# Nanobody design against Arabidopsis glycosyltransferase family protein 64 C3

The starting design is a nanobody (VHH) that reaches its CDR3 into a highly charged region of glycosyltransferase family protein 64 C3 from Arabidopsis thaliana. Its CDR1, CDR2 and one framework face rest against neighbouring helices and loops. Every structure and binding outcome described here is a computational prediction, with no measurement behind it.

Target sequence: DPDPCDATNQREFQKLRSDQITVLINGYSEYRIPLLQTIVASYSSSSIVSSILVLWGNPSTPDQLLDQLYQNLTQYSPGSASISLIQQSSSSLNARFLPRSSVDTRAVLICDDDVEIDQRSLEFAFSVWKSNPDRLVGTFVRSHGFDLQGKEWIYTVHPDKYSIVLTKFMMMKQDYLFEYSCKGGVEMEEMRMIVDQMRNCEDILMNFVAADRLRAGPIMVGAERVRDWGDARNEEVEERVRDVGLSSRRVEHRKRRGNCIREFHRVMGKMPLMYSYGKVVNSVGEQGLCRKAGKLVFCDRD

Starting nanobody: QVQLQESGGGLVQPGGSLRLSCAASGFTFSDYWMSWVRQAPGEGREWVSDISGSGGYTYYADSVKGRFTIARDNVKNTLYLLMDSLKSDDTAVYYCARELYYDSSGEGYFDYWGQGTQVTVSS

Predicted starting complex, target first:
Amino acid sequence: DPDPCDATNQREFQKLRSDQITVLINGYSEYRIPLLQTIVASYSSSSIVSSILVLWGNPSTPDQLLDQLYQNLTQYSPGSASISLIQQSSSSLNARFLPRSSVDTRAVLICDDDVEIDQRSLEFAFSVWKSNPDRLVGTFVRSHGFDLQGKEWIYTVHPDKYSIVLTKFMMMKQDYLFEYSCKGGVEMEEMRMIVDQMRNCEDILMNFVAADRLRAGPIMVGAERVRDWGDARNEEVEERVRDVGLSSRRVEHRKRRGNCIREFHRVMGKMPLMYSYGKVVNSVGEQGLCRKAGKLVFCDRD
Amino acid sequence: QVQLQESGGGLVQPGGSLRLSCAASGFTFSDYWMSWVRQAPGEGREWVSDISGSGGYTYYADSVKGRFTIARDNVKNTLYLLMDSLKSDDTAVYYCARELYYDSSGEGYFDYWGQGTQVTVSS
Repeated sequence: DPDPCDATNQREFQKLRSDQITVLINGYSEYRIPLLQTIVASYSSSSIVSSILVLWGNPSTPDQLLDQLYQNLTQYSPGSASISLIQQSSSSLNARFLPRSSVDTRAVLICDDDVEIDQRSLEFAFSVWKSNPDRLVGTFVRSHGFDLQGKEWIYTVHPDKYSIVLTKFMMMKQDYLFEYSCKGGVEMEEMRMIVDQMRNCEDILMNFVAADRLRAGPIMVGAERVRDWGDARNEEVEERVRDVGLSSRRVEHRKRRGNCIREFHRVMGKMPLMYSYGKVVNSVGEQGLCRKAGKLVFCDRD
Repeated sequence: QVQLQESGGGLVQPGGSLRLSCAASGFTFSDYWMSWVRQAPGEGREWVSDISGSGGYTYYADSVKGRFTIARDNVKNTLYLLMDSLKSDDTAVYYCARELYYDSSGEGYFDYWGQGTQVTVSS
């Protein structure tokens, strides 16, 4: 699409496909290509995936490598999902949220090139999203917080609440692509520039957009199996896909994302993020324990 | 082609100072966070410091905080590491690296590296 903010990219929700999703996977690194191929193959095998758009954000990648990547993506992906490889004109993280005329589904799944969840959990997340189409739905969550001692907003993890869904797995109404990229005037322009300056935090900004529009927090869904190759602490990490994993960088990462939250708050003049509580899981039968005939059993079970 | 060339390493006594430089070319330097990463003999790589594209944000590993200063000159497309109060533990090859982005798990990703410059702190 030559103009992603052209009016033809703002499609009526009711005219979009309701039974399937479009997957948008960001890619940049040549040495993460094997992981990317694995993730695309996995998601393409699900009947709920209409199409997968691989958004290649490194403009310096040789055309020959991209041609080979496309051939591999289509060769190794067994489902009926259409697969596209889109070379973006810049390395901006904002570009992952550009609206695209080829997206014809009500829902989009935003995901990274180094994290995968299993098919049943993907389908369950879609079921939860269909019941909550205005909410961000995802499997990986974090929180904003206010540090009273430092008198500043921070990026953190709370054990019992959350406000931020990560792009590791973020399912949303496709309208949010247009809202993020094309709306909001000078405030959104400044916030998108902050994302570019930080080379980080596009996921946090999307959470700001959704929370501000909806006045509600996101929904966390459980996953049965997760593969996270980007986290060096996991046993499945292969040497060639592992970054320089230094523990001191986790502290820097949290501080940098905290800086993003503070900057977005400054630009908007308010804190639209809202807390959500609880995780939706694909399980019906566990309602706590009751004593029956001297034995502890789940209360709605005989 | 993205190129990063480090210089300024050498032999110095404990308590001494060095300034490392990294000349960058082939990309819009001011658009990227840059890092210094070091590797001591027989050890894994250790992240040392990073700096935002504008220079407005800097972060340091605890092992070097207060002794090292990262800086950049976006007119000359050069990254610096000013090292003071050097200790024997600072002996390493120092690499300049361009940051691609952080992933959501907090693992940083560097897509281009310099060849490294040796710093030796010896009495």

Numbering is sequential along each chain and follows no antibody scheme. Binder Trp33 lies against target Met198, Arg199 and Arg256, and binder Asp50 and Glu99 form salt bridges with that same Arg256. In the framework, Trp47 covers target Leu246, Ser248, Arg249 and Glu252.

1. Tyr112Ser, in CDR3, performs about as well in silico as the starting design, which remains the incumbent. Neither side chain has a steady contact with the target, which probably explains why the ring is dispensable.

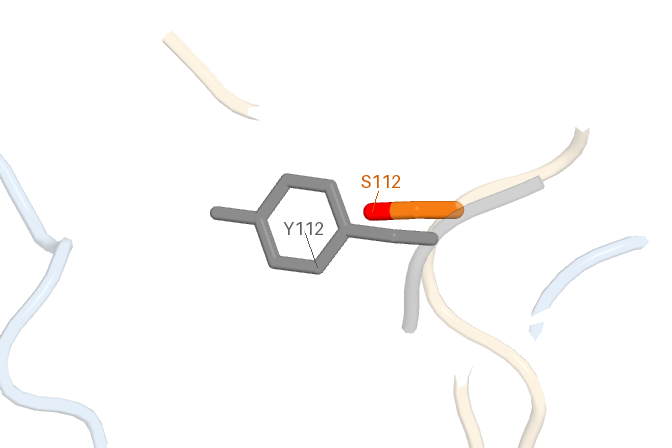
Tyr112Ser, with the old side chain gray and the new one orange; target residues, blue in the close-ups, are too distant to appear here. Throughout, dashed lines are the polar contacts of just the one model drawn; the text counts only contacts that most of the models share.

2. Ser104Glu, in CDR3, ties with the incumbent and is not kept. Serine touches target Lys168. Glutamate retains that contact, reaches target Leu166 and hydrogen-bonds to Thr167 and, through its backbone, His253. It also brings negative charge near target Asp112, Glu202 and Asp203, which may cancel the gains.

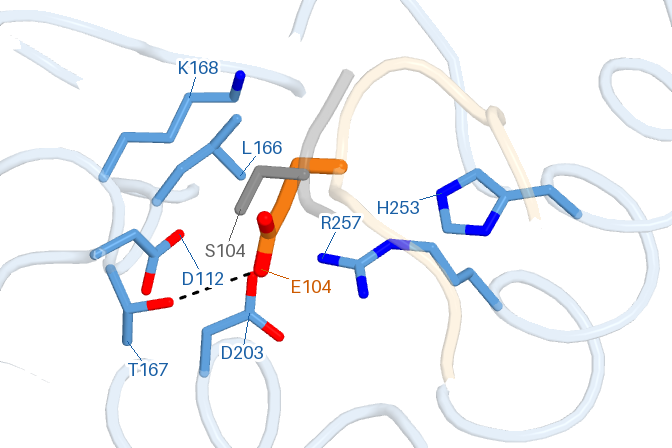
Ser104Glu among target Asp112, Leu166, Thr167, Lys168, Asp203 and His253.

3. With Tyr101Leu in CDR3, the design outperforms the incumbent in silico and replaces it. Tyrosine lies against target Tyr28 and hydrogen-bonds to Arg32. Leucine gives up that bond but nestles among target Tyr28, Ser91 and Arg199. The smaller nonpolar side chain may let the loop settle better, as binder Tyr102 now reaches target Leu93 and binder Asp103 is no longer near the like charge of target Asp114.

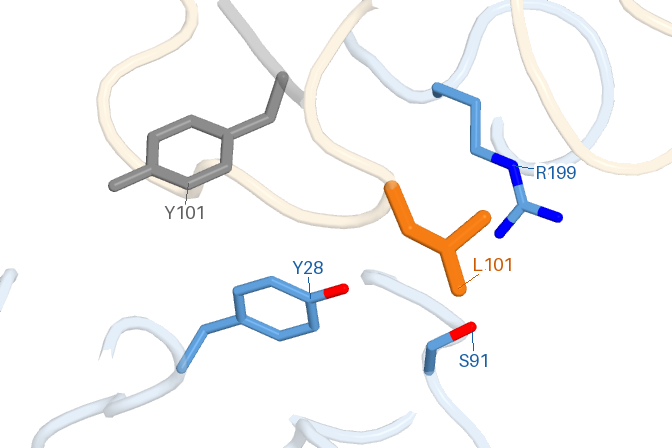
Tyr101Leu with target Tyr28, Ser91 and Arg199, the old binder overlaid on the new pose.

4. Gly106Lys, in CDR3, outperforms the incumbent in silico and is carried forward with Leu101. Glycine only grazes target His253. Lysine extends along target Leu93 and Asn200, forms a salt bridge with Glu202, and hydrogen-bonds to Thr167 and, through its backbone, His253. Filling this space and pairing with an acid appear to outweigh the nearby positive charges of target Arg96 and Arg257.

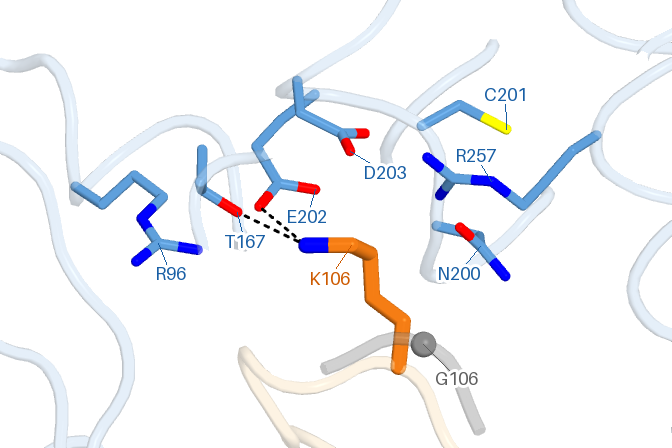
Gly106Lys among target Arg96, Thr167, Asn200, Glu202 and Arg257.

5. Leu101Tyr/Asp103Gly/Lys106Gly underperforms in silico and is dropped. The pose shifts, Tyr101 only skims target Arg199, and Gly106 cannot replace the lysine's salt bridge to target Glu202. Binder position 103 makes little contact before or after. Undoing both earlier gains is the likely cause, though the effect of Gly103 is not separated.

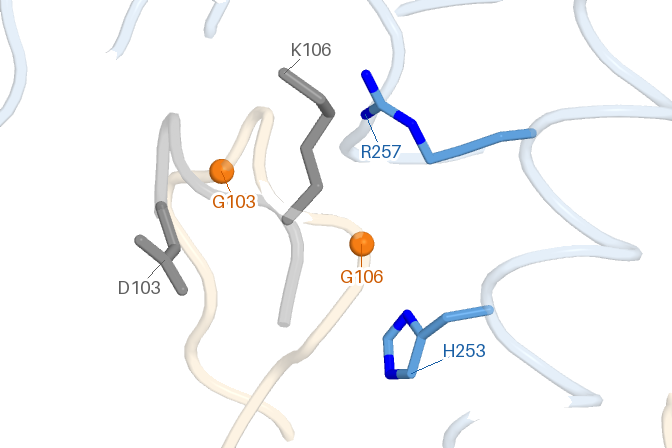
Lys106Gly and Asp103Gly with target His253 and Arg257, the old binder overlaid on the new pose.

6. The design with Leu101Tyr/Lys106Asp underperforms by a wide margin in silico, so the incumbent stands. In a shifted pose, Tyr101 meets target Tyr28, Ser91 and Arg199, while Asp106 leaves the lysine's site and pairs with target Arg142. An acid is plausibly unwelcome beside target Glu202, but losing Leu101 may contribute too.

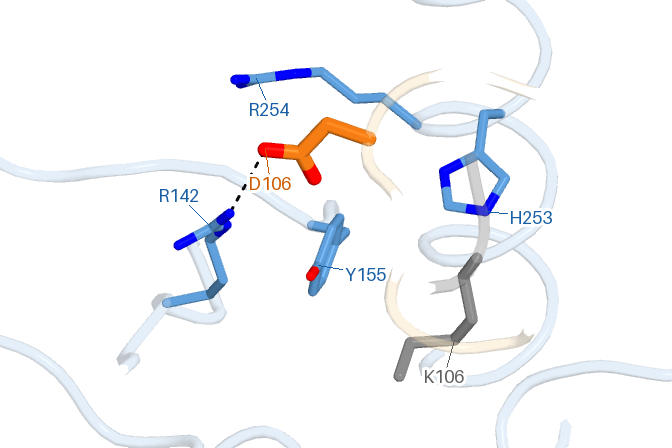
Lys106Asp with target Arg142, Tyr155, His253 and Arg254, the old binder overlaid on the new pose.

7. Tyr109Trp, in CDR3, leaves predicted performance essentially unchanged and is not adopted. Tyrosine brushes target Arg32, whereas the larger indole rests on target Asp243 and Val244. Binder Glu107 gains salt bridges, but binder Trp47 loses target Ser248 and binder Lys106 loses target Leu93, suggesting an even exchange.

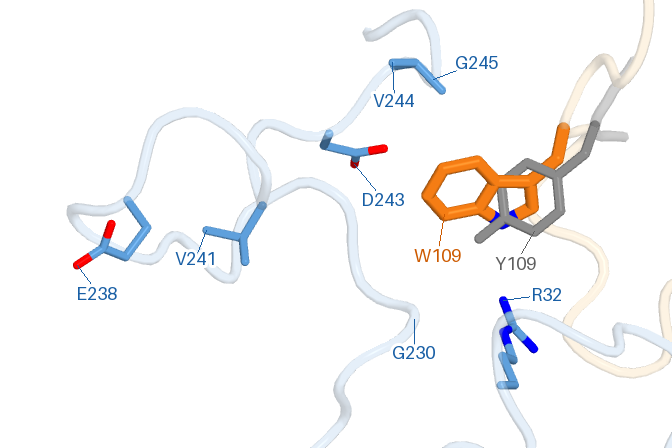
Tyr109Trp with target Arg32, Val241, Asp243 and Val244.

8. Asp103Trp/Glu107Asn, both in CDR3, underperforms the incumbent in silico and is discarded. Despite its bulk, Trp103 makes only glancing contact, as the aspartate did. Asn107 gains a backbone hydrogen bond to target Arg249, while binder Trp47 loses that arginine and binder Asp31 loses its bond to target Arg199. Removing acids from an arginine-rich neighbourhood may hurt, but neither swap is tested alone.

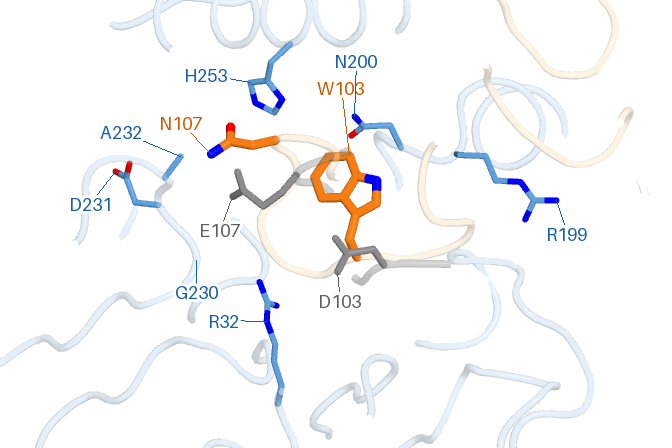
Glu107Asn and Asp103Trp with target Arg32, Arg199, Asn200, Asp231 and His253.

9. Tyr59Trp/Leu101Tyr/Lys106Gly underperforms heavily in silico, leaving the incumbent in place. In CDR2, Trp59 adds contact with target Met198 and trades a hydrogen bond to Asn259 for one to Glu252. The pose shifts, Tyr101 bonds to target Arg32 and Asp113, and the lysine's salt bridge disappears. Because both earlier gains are reversed, the loss cannot be assigned to tryptophan alone.

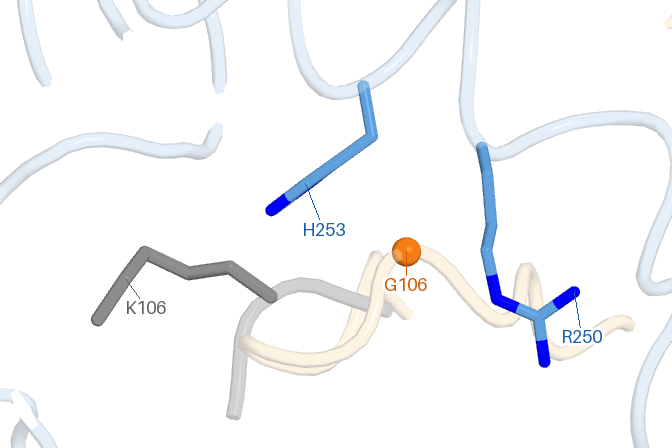
Lys106Gly with target Arg250 and His253, the old binder overlaid on the new pose.

10. Tyr59Phe/Tyr102Glu slightly outperforms the incumbent in silico, and both swaps are kept. Lacking the hydroxyl, Phe59 loses the hydrogen bond to target Asn259 but lies against Met198, Lys255, Arg256 and Asn259. In CDR3, Glu102 gives up the tyrosine's broad contact around target Ser91 and Leu93, stays beside Tyr28 and forms a salt bridge with Arg32, at the price of approaching Asp113. The pose shifts, and binder Lys106 now pairs with target Asp112, Asp113 and Asp114. This comparison does not separate the two swaps.

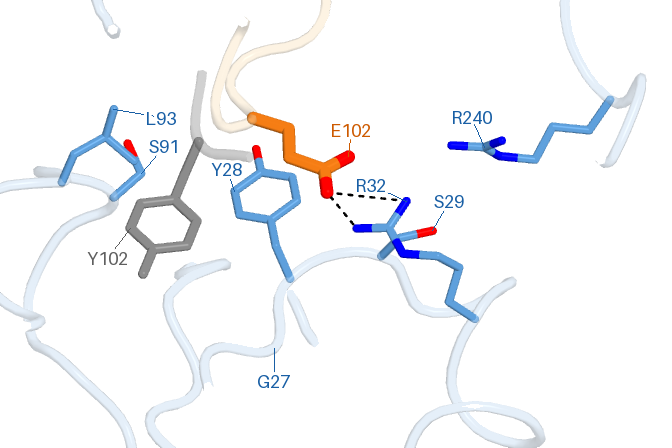
Tyr102Glu among target Tyr28, Ser29, Arg32, Ser91 and Leu93.

11. Ser104Gly/Ser105Asp/Tyr109Trp, all in CDR3, comes out level with the incumbent and is set aside. Gly104 loses the serine's hydrogen bonds to target Arg199, Asn200 and Arg256. Asp105 turns a faint contact with target His253 into a hydrogen bond, and Trp109 exchanges target Val241 for Asp243, Val244, Arg249 and Glu252. The gains and losses may balance.

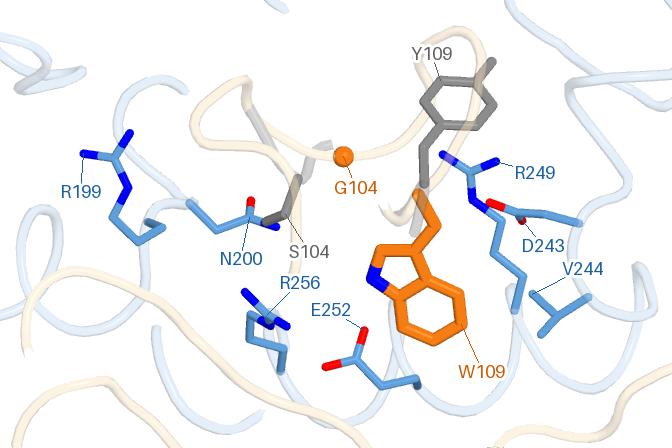
Tyr109Trp and Ser104Gly with target Arg199, Asn200, Asp243, Val244, Arg249 and Glu252.

12. Leu101Tyr/Glu102Tyr/Lys106Gly roughly matches the incumbent in silico and does not displace it. The pose shifts and the salt bridges from binder positions 102 and 106 vanish. Hydrogen bonds appear instead: Tyr101 to target Ser91 and Arg199, Tyr102 to target Asn26, and the Gly106 backbone to target Asn200 and His253. This design is simply the starting nanobody with Tyr59Phe. Its showing suggests that Phe59 is valuable by itself, and that Leu101 and Lys106 matter less once it is present.

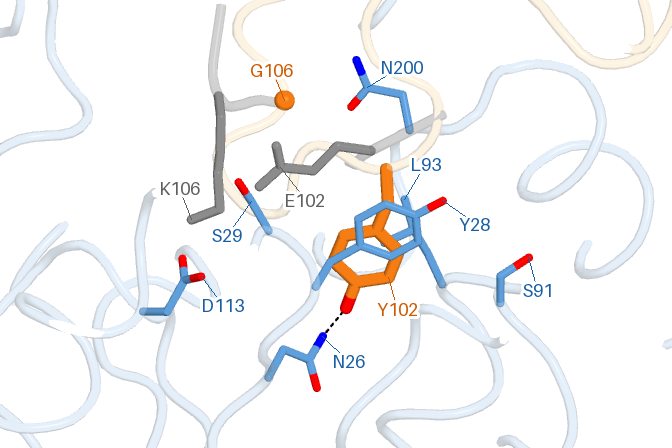
Glu102Tyr and Lys106Gly with target Asn26, Tyr28, Leu93, Asp113 and Asn200.

13. For Asp103Gly/Ser105Asp/Tyr109Trp the prediction is again a tie, and the incumbent stays. Gly103 loses contact with target Leu93 but removes a like charge near Glu202. Asp105 hydrogen-bonds to target Asn200 and His253 and pairs with Arg257, while Trp109 spreads across target Asp243, Val244, Arg249 and Glu252. Possible offsets are Asp105's closeness to target Asp203 and the hydrogen bonds lost by binder Ser104.

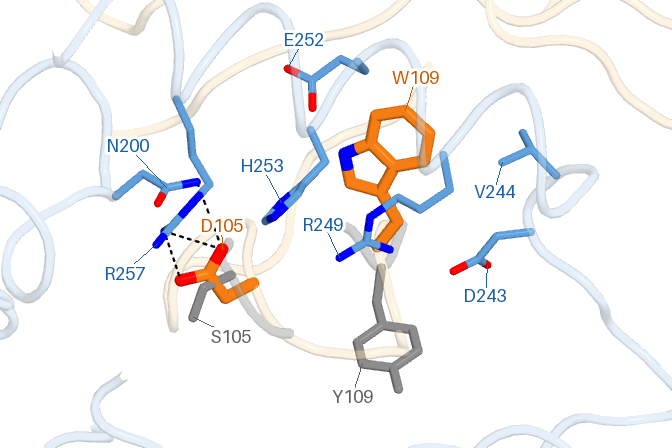
Tyr109Trp and Ser105Asp with target Asn200, Asp243, Val244, Arg249, His253 and Arg257.

14. Ser104Gly alone makes no appreciable difference in silico and is not retained. The serine's side-chain bonds disappear, including that to target Arg256, but glycine still bonds to target Arg199 and Asn200 through its backbone. The main chain seems to do enough here.

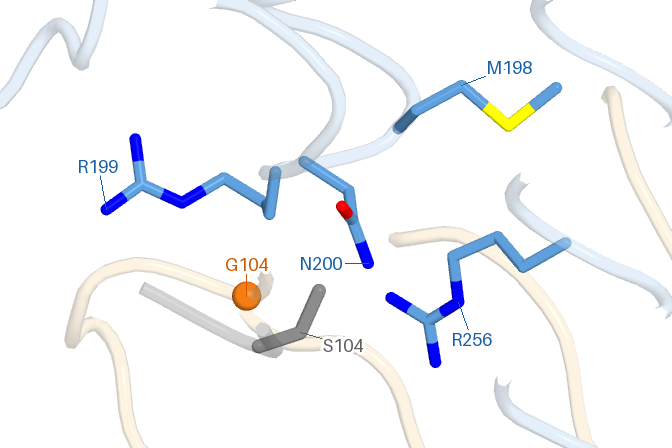
Ser104Gly beside target Met198, Arg199, Asn200 and Arg256.

15. Asp103Gly/Ser105Asp performs on a par with the incumbent, which is retained. Gly103 only just reaches target Leu93. Where serine made faint contacts, Asp105 forms salt bridges with target Arg142 and Arg257 and hydrogen bonds with Tyr155 and His253. Binder Ser104 meanwhile loses its bonds to target Arg199 and Asn200, so the loop may be trading one anchor for another.

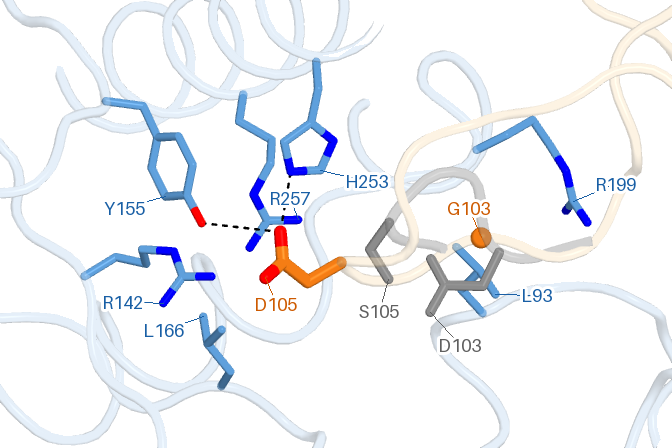
Ser105Asp and Asp103Gly with target Leu93, Arg142, Tyr155, Arg199, His253 and Arg257.

The best design overall is design 10, which carries Tyr59Phe/Tyr101Leu/Tyr102Glu/Gly106Lys. It far outperforms the starting nanobody in silico, and its interface is predicted with confidence.

Final nanobody: QVQLQESGGGLVQPGGSLRLSCAASGFTFSDYWMSWVRQAPGEGREWVSDISGSGGYTFYADSVKGRFTIARDNVKNTLYLLMDSLKSDDTAVYYCARELLEDSSKEGYFDYWGQGTQVTVSS

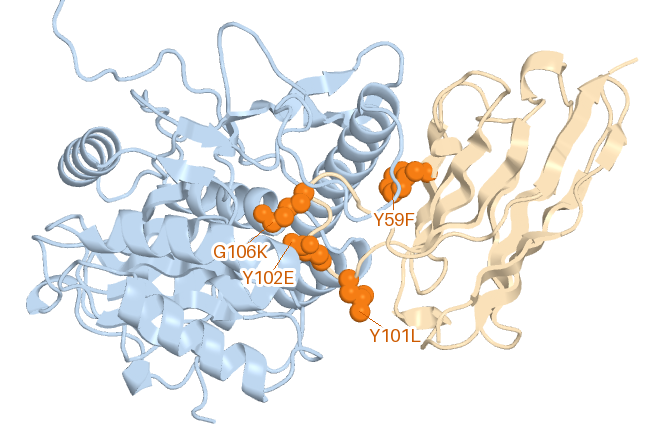
The whole final complex, with the target pale blue, the binder pale orange and the side chains that differ from the start as orange spheres.

Against this target, the predictions favor an aromatic platform supported by well-placed charges. Binder Trp33, Tyr57 and Phe59 gather around target Met198, binder Asp50 and Glu99 pair with target Arg256, and binder Val37, Phe110 and Trp113 cover target Val244. Of these binder positions only 59 is varied, and phenylalanine appears to suit it better than tyrosine, while tryptophan occurs only in a design that fares poorly.

In CDR3, the predictions favor leucine at 101 and a long, positive side chain at 106 that reaches the target's acids, and they accept glutamate at 102 facing target Arg32. With Phe59 present, tyrosines at 101 and 102 with glycine at 106 do about as well. Binder position 104 tolerates glycine and 112 tolerates serine, while the extra contacts from Asp105 or Trp109 bring no predicted gain. The combinations to avoid are Tyr101 with aspartate or glycine at 106 when Phe59 is absent, and Trp103 with Asn107.